The target is the Sporulation initiation factor Spo0A C-terminal domain-containing protein.

Target sequence: MGVLLVEEKALECQIAVMLRLIGVQPNVRGWRYIVDGVKLVAADEELAHHMTKELYPAIAAKHDTTKTRVERCIRHAIEWAYTNGNPDMLKHYLGNIAAYDKGKATNAAFIAGLASWCRE

Starting minibinder sequence: RERLSPEDKRDAGALGDEIYEAEARIEESPEAAREDAEARRALDRRLARFEPAAFKFAIRYLALRALANNWAEDSGVEPVPPEQVDELLRRL

This is the structural model for those sequences.
């Protein structure tokens, strides 16, 4: 197993830690879509500006589903996190991006916020 | 951006270990979940008060530690042999 593969798994595990600290459960459908989205945006932050035309389609293709379902599942996972999750962790991760102390993050803001934590 | 001192790295790593252990206890003992959940929220509040560099280190440390065990698999990530994780930890 090459160094690049191990680093990719470490990145996935870091995203998983962040989501669990927020309170998102691994068995939620949106979980895998968020993990993949954060990985993609961490590698190419421009994707957060092209959610519908690039990011959602890329995730949908990997999971043999539709971009509409990807968007909806991510949105529902984020909504659940704001309703039932850990507000201190949400504010901690997203405060720099956020003006979100007044509401729920958008899909783009949530994914980009977590991706920025994964970058050096 | 700023480097952590060796002592700050140890403190952040220890906090990461505390979070990991708290998660494991919650998963193992649902009947005690309320008490563990309050302890977990207290840890989260401590984390939220860390300087950003220390908190980022704690999260990275925790992620690497978890990668070598079943926590990674429970989160949908294939585990990695501990010796490969040890190399990444040395570079942290």
């Amino acid at each position: 197993m090459g160094v690049l593969l191990v680093e990719e798994k470490a990145l996935e595990c870091q995203i998983a830690v962040m989501l669990r600290l927020i309170g998102v459960q691994p068995n939620v459908r949106g979980w895998r879509y968020i993990v993949d989205g954060v990985k993609l945006v961490a590698a190419d932050e421009e994707l957060a500006h092209h959610m519908t035309k690039e990011l959602y389609p890329a995730i949908a293709a990997k999971h043999d589903t539709t971009k509409t379902r990807v968007e909806r599942c991510i949105r529902h996972a984020i909504e659940w996190a704001y309703t039932n999750g850990n507000p201190d962790m949400l504010k901690h991760y997203l405060g720099n991006i956020a003006a979100y102390d007044k509401g729920k993050a958008t899909n783009a803001a949530f994914i980009a916020g977590l991706a920025s934590w994964c970058r050096e | 951006r700023e480097r952590l001192s060796p002592e700050d790295k140890r403190d952040a790593g220890a906090l990461g270990d505390e979070i990991y252990e708290a998660e494991a206890r919650i998963e193992e003992s649902p009947e005690a979940a309320r008490e563990d959940a309050e302890a977990r929220r207290a840890l989260d509040r401590r984390l939220a008060r860390f300087e950003p560099a220390a908190f980022k280190f704690a999260i990275r440390y925790l992620a690497l530690r978890a990668l070598a065990n079943n926590w990674a698999e429970d989160s949908g990530v294939e585990p990695v042999p501990p010796e490969q994780v040890d190399e990444l930890l040395r570079r942290l």

All structures and binding outcomes here are computed predictions, not experimental measurements.

Trial 1 makes W71→D/S75→E in a loop of the starting binder, which serves as the template until a variant improves on it. W71 rests against target V17 and R20, and S75 hydrogen-bonds to that arginine. The variant is predicted to leave this binder less able to bind the target. E75 forms a salt bridge with target R20 and a backbone hydrogen bond with target R32, but D71 finds no lasting partner and binder E27 loses its bridge to R20. Losing the aromatic cover may outweigh the new polar contacts.

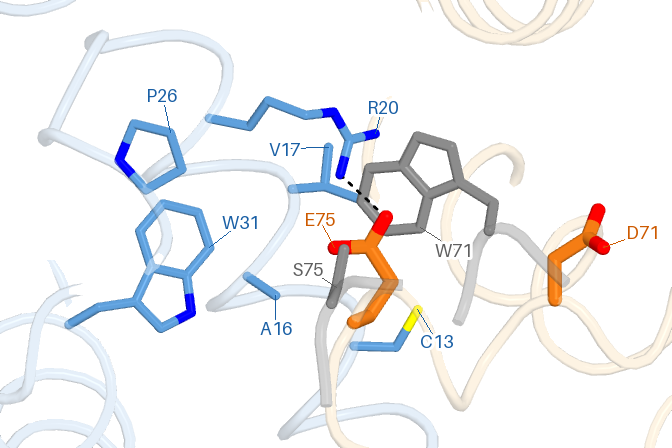
W71→D/S75→E near target V17, R20 and W31, with old side chains gray, new ones orange and target residues blue. The close-ups each come from a single predicted structure, whose polar contacts are dashed; the text goes by what most predictions agree on, which may be fewer bonds.

Trial 2 makes D44→E/E78→L. D44, in helix 2, hydrogen-bonds to target N86 and touches M89, while loop residue E78 pairs with target K9. Upon substitution, the complex is expected to form about as readily, and the template stays. E44 keeps the hydrogen bond and trades target M89 for L21, while L78 only grazes target K9. The salt bridge there appears dispensable, unless the two changes offset each other.

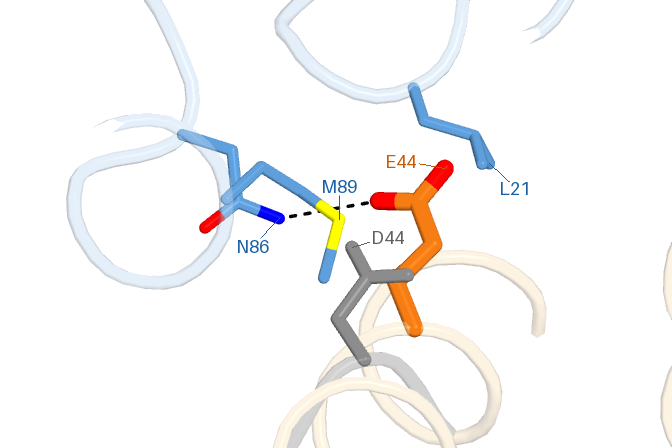
D44→E beside target L21, N86 and M89.

Trial 3 makes A63→L/L88→W. A63, in helix 3, sits against target C13 and Q14, and L88, in helix 4, meets target V6. With the template as the baseline, the pair sharply lowers predicted affinity. No reliable bound arrangement emerges, so new contacts cannot be read. Both side chains grow, and either could crowd the target.

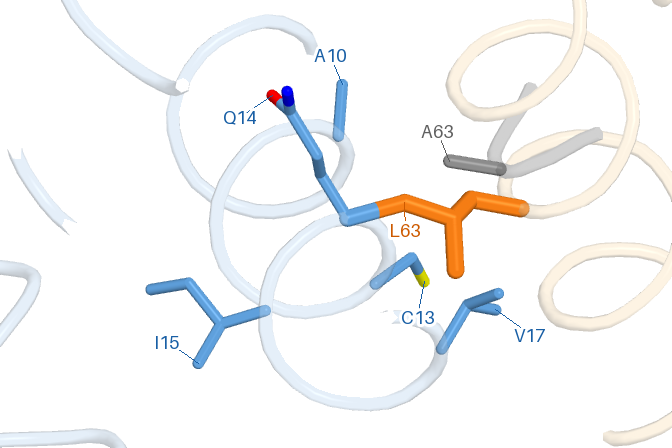
A63→L among target A10, C13, Q14 and V17.

Trial 4 makes L47→Q/A63→M. L47, in helix 2, brushes target M89, and A63 faces target C13 and Q14. The pair is a large computed loss for binding, and the binder's placement becomes uncertain. Methionine may be too long for the alanine's space despite its flexibility, though a polar residue at binder position 47 could also contribute.

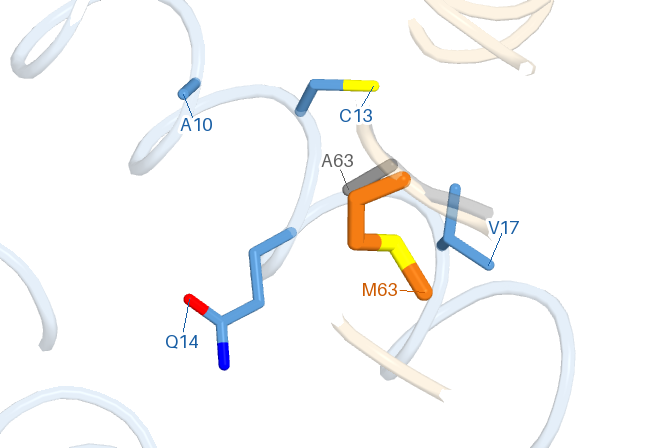
A63→M with target A10, C13, Q14 and V17.

Trial 5 makes A63→L alone, replacing the methyl group that meets target C13 and Q14. When it is modeled, the complex is strongly destabilized and has no dependable geometry. This substitution is enough to account for trial 3. Helix 3 probably lies so close to the target helix here that a larger side chain forces them apart.

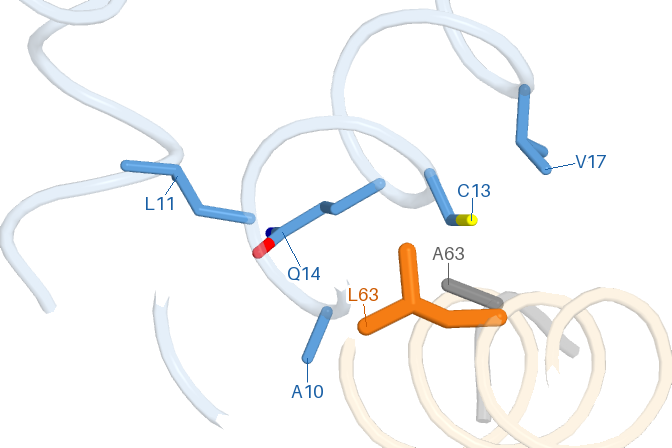
A63→L alongside target A10, L11, C13, Q14 and V17.

Trial 6 makes W71→Y/V80→D, both in the loop. W71 lies over target V17 and R20, and V80 contacts target V6 and K9. Basically, the pair pushes predicted binding far downward. The variant cannot be placed with confidence. A carboxylate beside target V6 would plausibly be costly to strip of water, but the smaller ring at binder position 71 may share the blame.

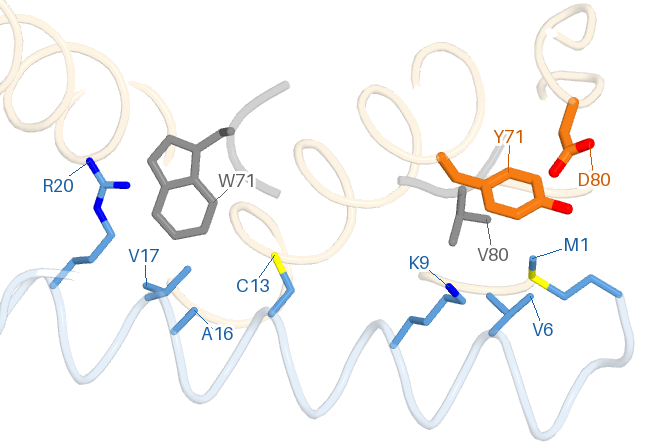
W71→Y/V80→D overlaid on the template's pose, near target V6, K9, V17 and R20.

Trial 7 makes F55→L/R60→A in helix 3. F55 nestles among target M89, H92, Y93 and W117, while R60 skims target Q14, C118 and E120. This variant is predicted to leave the binder much less able to bind, and no trustworthy complex results. Leucine may be a poor stand-in for a flat ring among aromatic neighbors, although its effect cannot be separated from removal of the arginine.

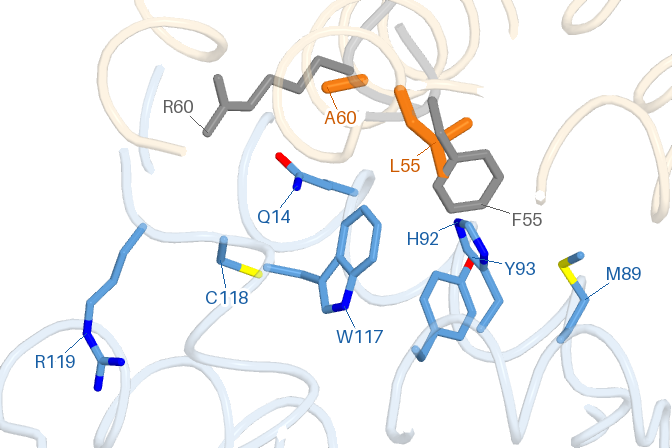
F55→L/R60→A overlaid on the template's pose, with target Q14, M89, H92, Y93 and W117.

Trial 8 makes F55→H, changing the ring that contacts target M89, H92, Y93 and W117. Upon this substitution, the modeled complex forms about as readily, so the template is unchanged. H55 stays against target H92, Y93 and W117 and hydrogen-bonds to the first two, and binder P52 now reaches target W117. The polar bonds may compensate for the lost methionine contact.

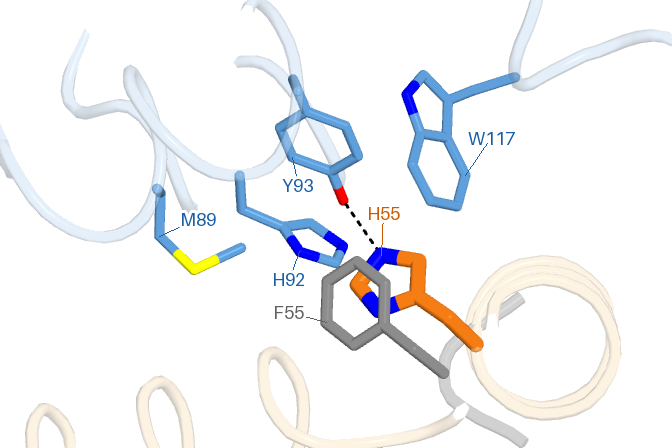
F55→H among target M89, H92, Y93 and W117.

Trial 9 makes E78→D/R91→K. E78 forms a salt bridge with target K9, and R91, in helix 4, lightly contacts target V3 and E7. Relative to the template, the pair greatly lowers computed affinity and leaves the binding mode unresolved. Both charges are preserved, and trial 2 tolerates losing that bridge, so the contacts do not explain this result.

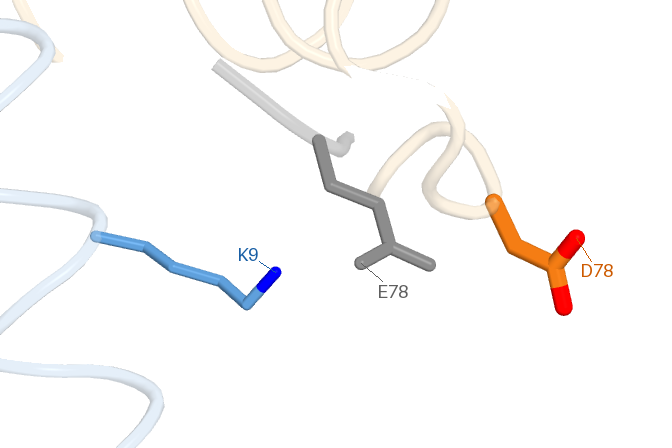
E78→D overlaid on the template's pose, beside target K9.

Trial 10 makes A63→L/Q84→N. A63 abuts target C13 and Q14, and Q84, in helix 4, just reaches target M1 and V6. The pair is a large predicted loss for binding, with no credible docked structure. Since A63→L does this alone, the trial says little about binder position 84.

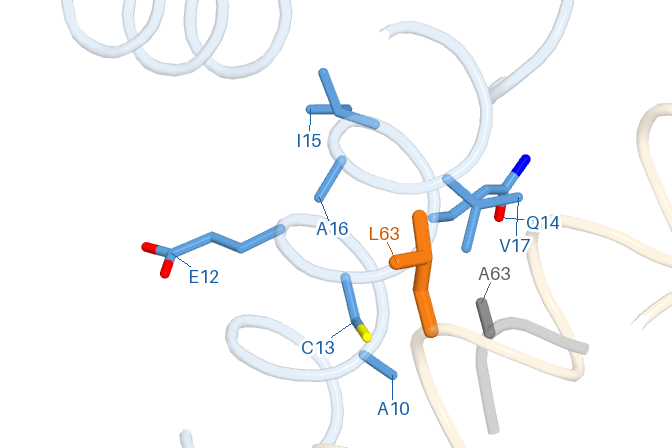
A63→L overlaid on the template's pose, near target A10, C13, Q14 and V17.

Trial 11 makes D44→I/F55→H. D44 hydrogen-bonds to target N86 and touches M89, and F55 sits among target M89, H92, Y93 and W117. When the pair is modeled, the complex is stabilized, and this variant becomes the template. I44 gives up the hydrogen bond and lies against target L21 and M89, while H55 repeats its trial 8 contacts. Binder P52 meets target W117 and binder R60 pairs with target E7, though binder E27 releases target R20. Because F55→H alone is neutral, the gain likely comes from isoleucine suiting a hydrophobic patch better than an acid does, at least alongside H55.

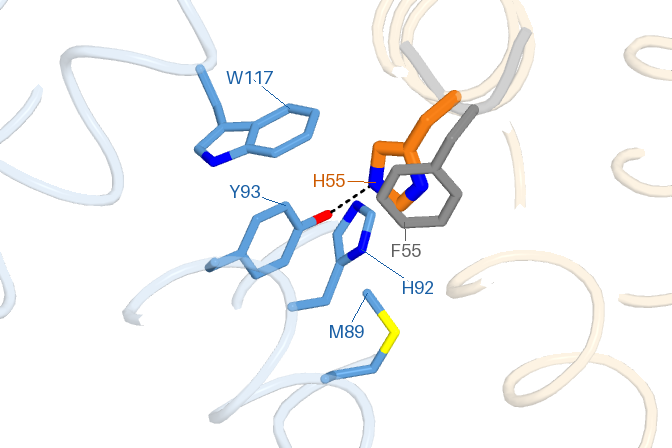
F55→H with target M89, H92, Y93 and W117.

Trial 12 makes I19→L/A63→K. I19, in helix 1, has only marginal contact with target L21, and A63 still lies against target C13 and Q14. In short, the pair pushes expected binding steeply downward, and the binder has no well-defined position. Lysine fits the pattern of leucine and methionine, suggesting too little room at binder position 63, although I19→L is not tested separately.

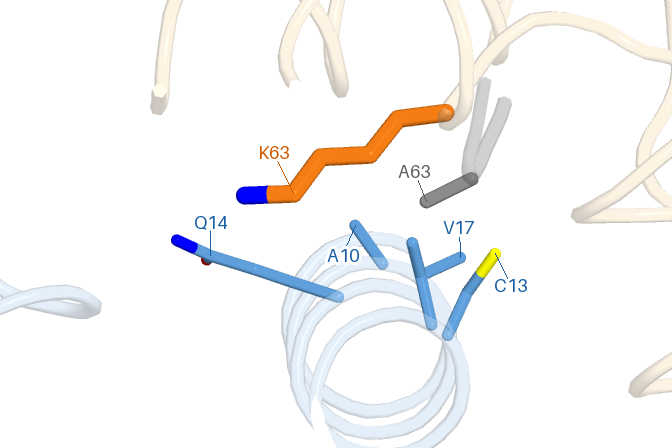
A63→K among target A10, C13, Q14 and V17.

Trial 13 makes E23→D/L88→K. E23, in helix 1, pairs with target R20, and L88 leans on target V6 and E7. The variant is predicted to leave the binder less able to bind. D23 keeps its salt bridge, and K88 keeps the packing while adding a bridge to target E7. However, binder R60 loses its own bridge to E7, and binder G76 loses a backbone hydrogen bond to target R32. The lysine may merely displace the arginine, though the shorter acid could also matter.

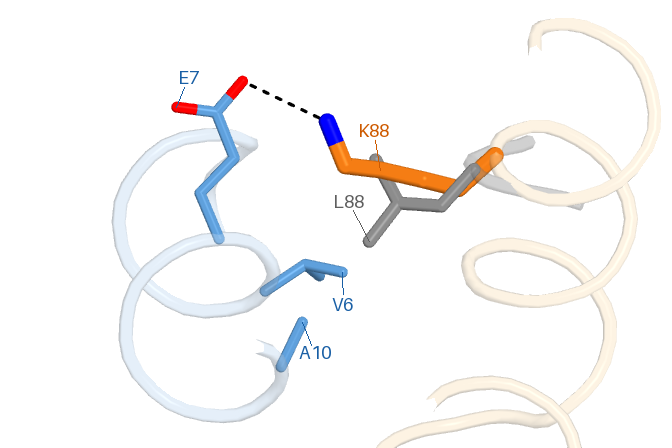
L88→K beside target V6, E7 and A10.

Trial 14 makes R60→Q, at the helix 3 residue paired with target E7. Upon this substitution, the complex is expected to form less readily. Q60 only brushes target Q14, and the binder loop loses contacts from S75 to target W31 and from V80 to target K9. A shorter, neutral side chain cannot supply the salt bridge, which is the likely cost and agrees with trial 13.

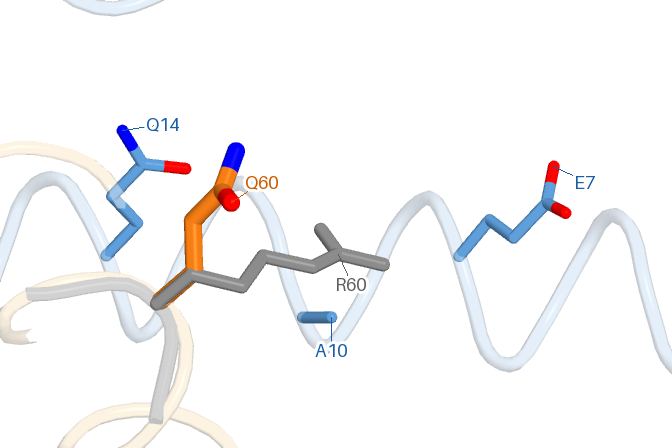
R60→Q near target E7, A10 and Q14.

Trial 15 makes A48→L in helix 2, where A48 touches target H92 and makes a backbone hydrogen bond to it. With the template as the baseline, A48→L raises predicted affinity and is carried forward. L48 spreads across target D88, M89 and H92. Binder E27 regains its bridge to target R20, while hydrogen bonds from binder H55 to target H92 and binder G76 to target R32 disappear. This alanine seems to border spare room, letting leucine extend the hydrophobic contact beside binder I44.

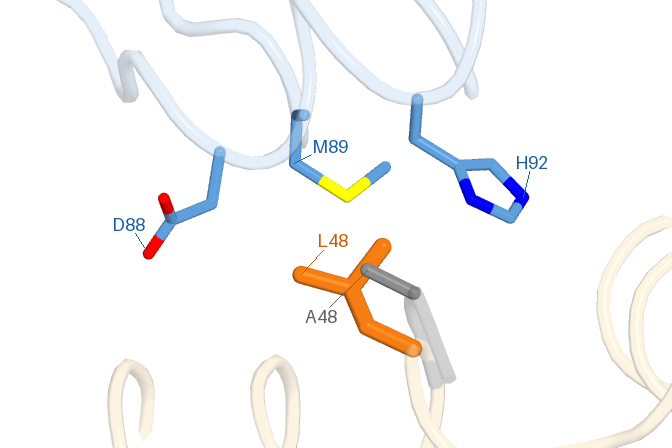
A48→L against target D88, M89 and H92.

Trial 16 makes E2→R/V77→R, both in loops. E2 has no persistent target contact, and V77 rests on target K9. The pair is a computed gain for binding and joins the template. R2 also lacks a steady partner, and R77 sits near the like charge of target K9, which would ordinarily repel it. Binder H55 recovers its hydrogen bond to target H92, and binder E27 again loses target R20. These contacts do not clearly explain the gain, and neither substitution can take sole credit.

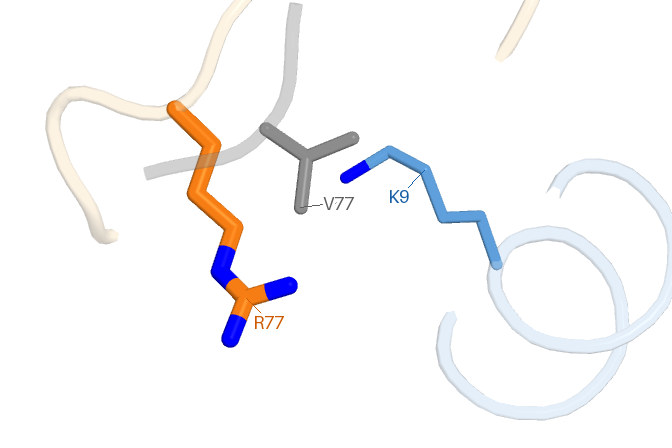
V77→R beside target K9.

The best design overall carries E2→R/D44→I/A48→L/F55→H/V77→R. It is predicted to bind far better than the starting binder, with a confidently modeled interface.

Final sequence: RRRLSPEDKRDAGALGDEIYEAEARIEESPEAAREDAEARRALIRRLLRFEPAAHKFAIRYLALRALANNWAEDSGREPVPPEQVDELLRRL

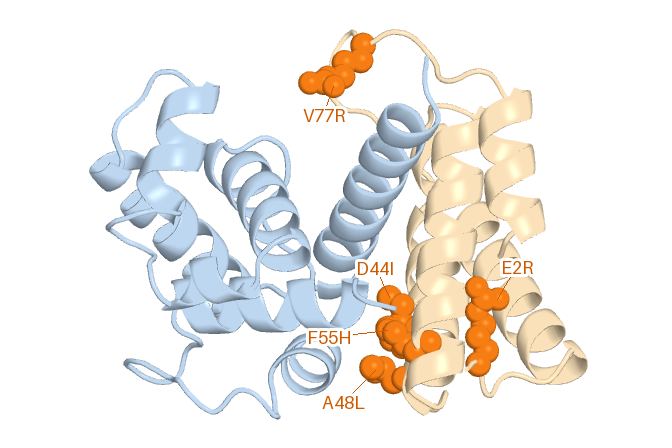
The final complex, with the target pale blue, the binder pale orange and side chains that differ from the start as orange spheres.

The predictions favor a binder whose helix 3 lies close along the target, with I59, L62, A63 and L67 covering target K9, A10, C13, Q14 and V17. Binder position 63 is best kept small. On helix 2, they favor branched hydrophobic side chains at positions 44 and 48, over target L21, M89 and H92. At binder position 55, either phenylalanine or histidine suits target H92, Y93 and W117, with binder P52 and K56 also meeting that tryptophan.

Around this core, the models favor arginine at binder position 60 for target E7. The best design also retains E23 opposite target R20 and nonpolar V80 and L88 against target V6, though these are changed only in pairs. The clearest things to avoid are bulk at binder position 63 and loss of the positive charge at 60. With less certainty, the predictions also discourage removing the ring at 55, replacing W71, or putting a charge at 80 or 88.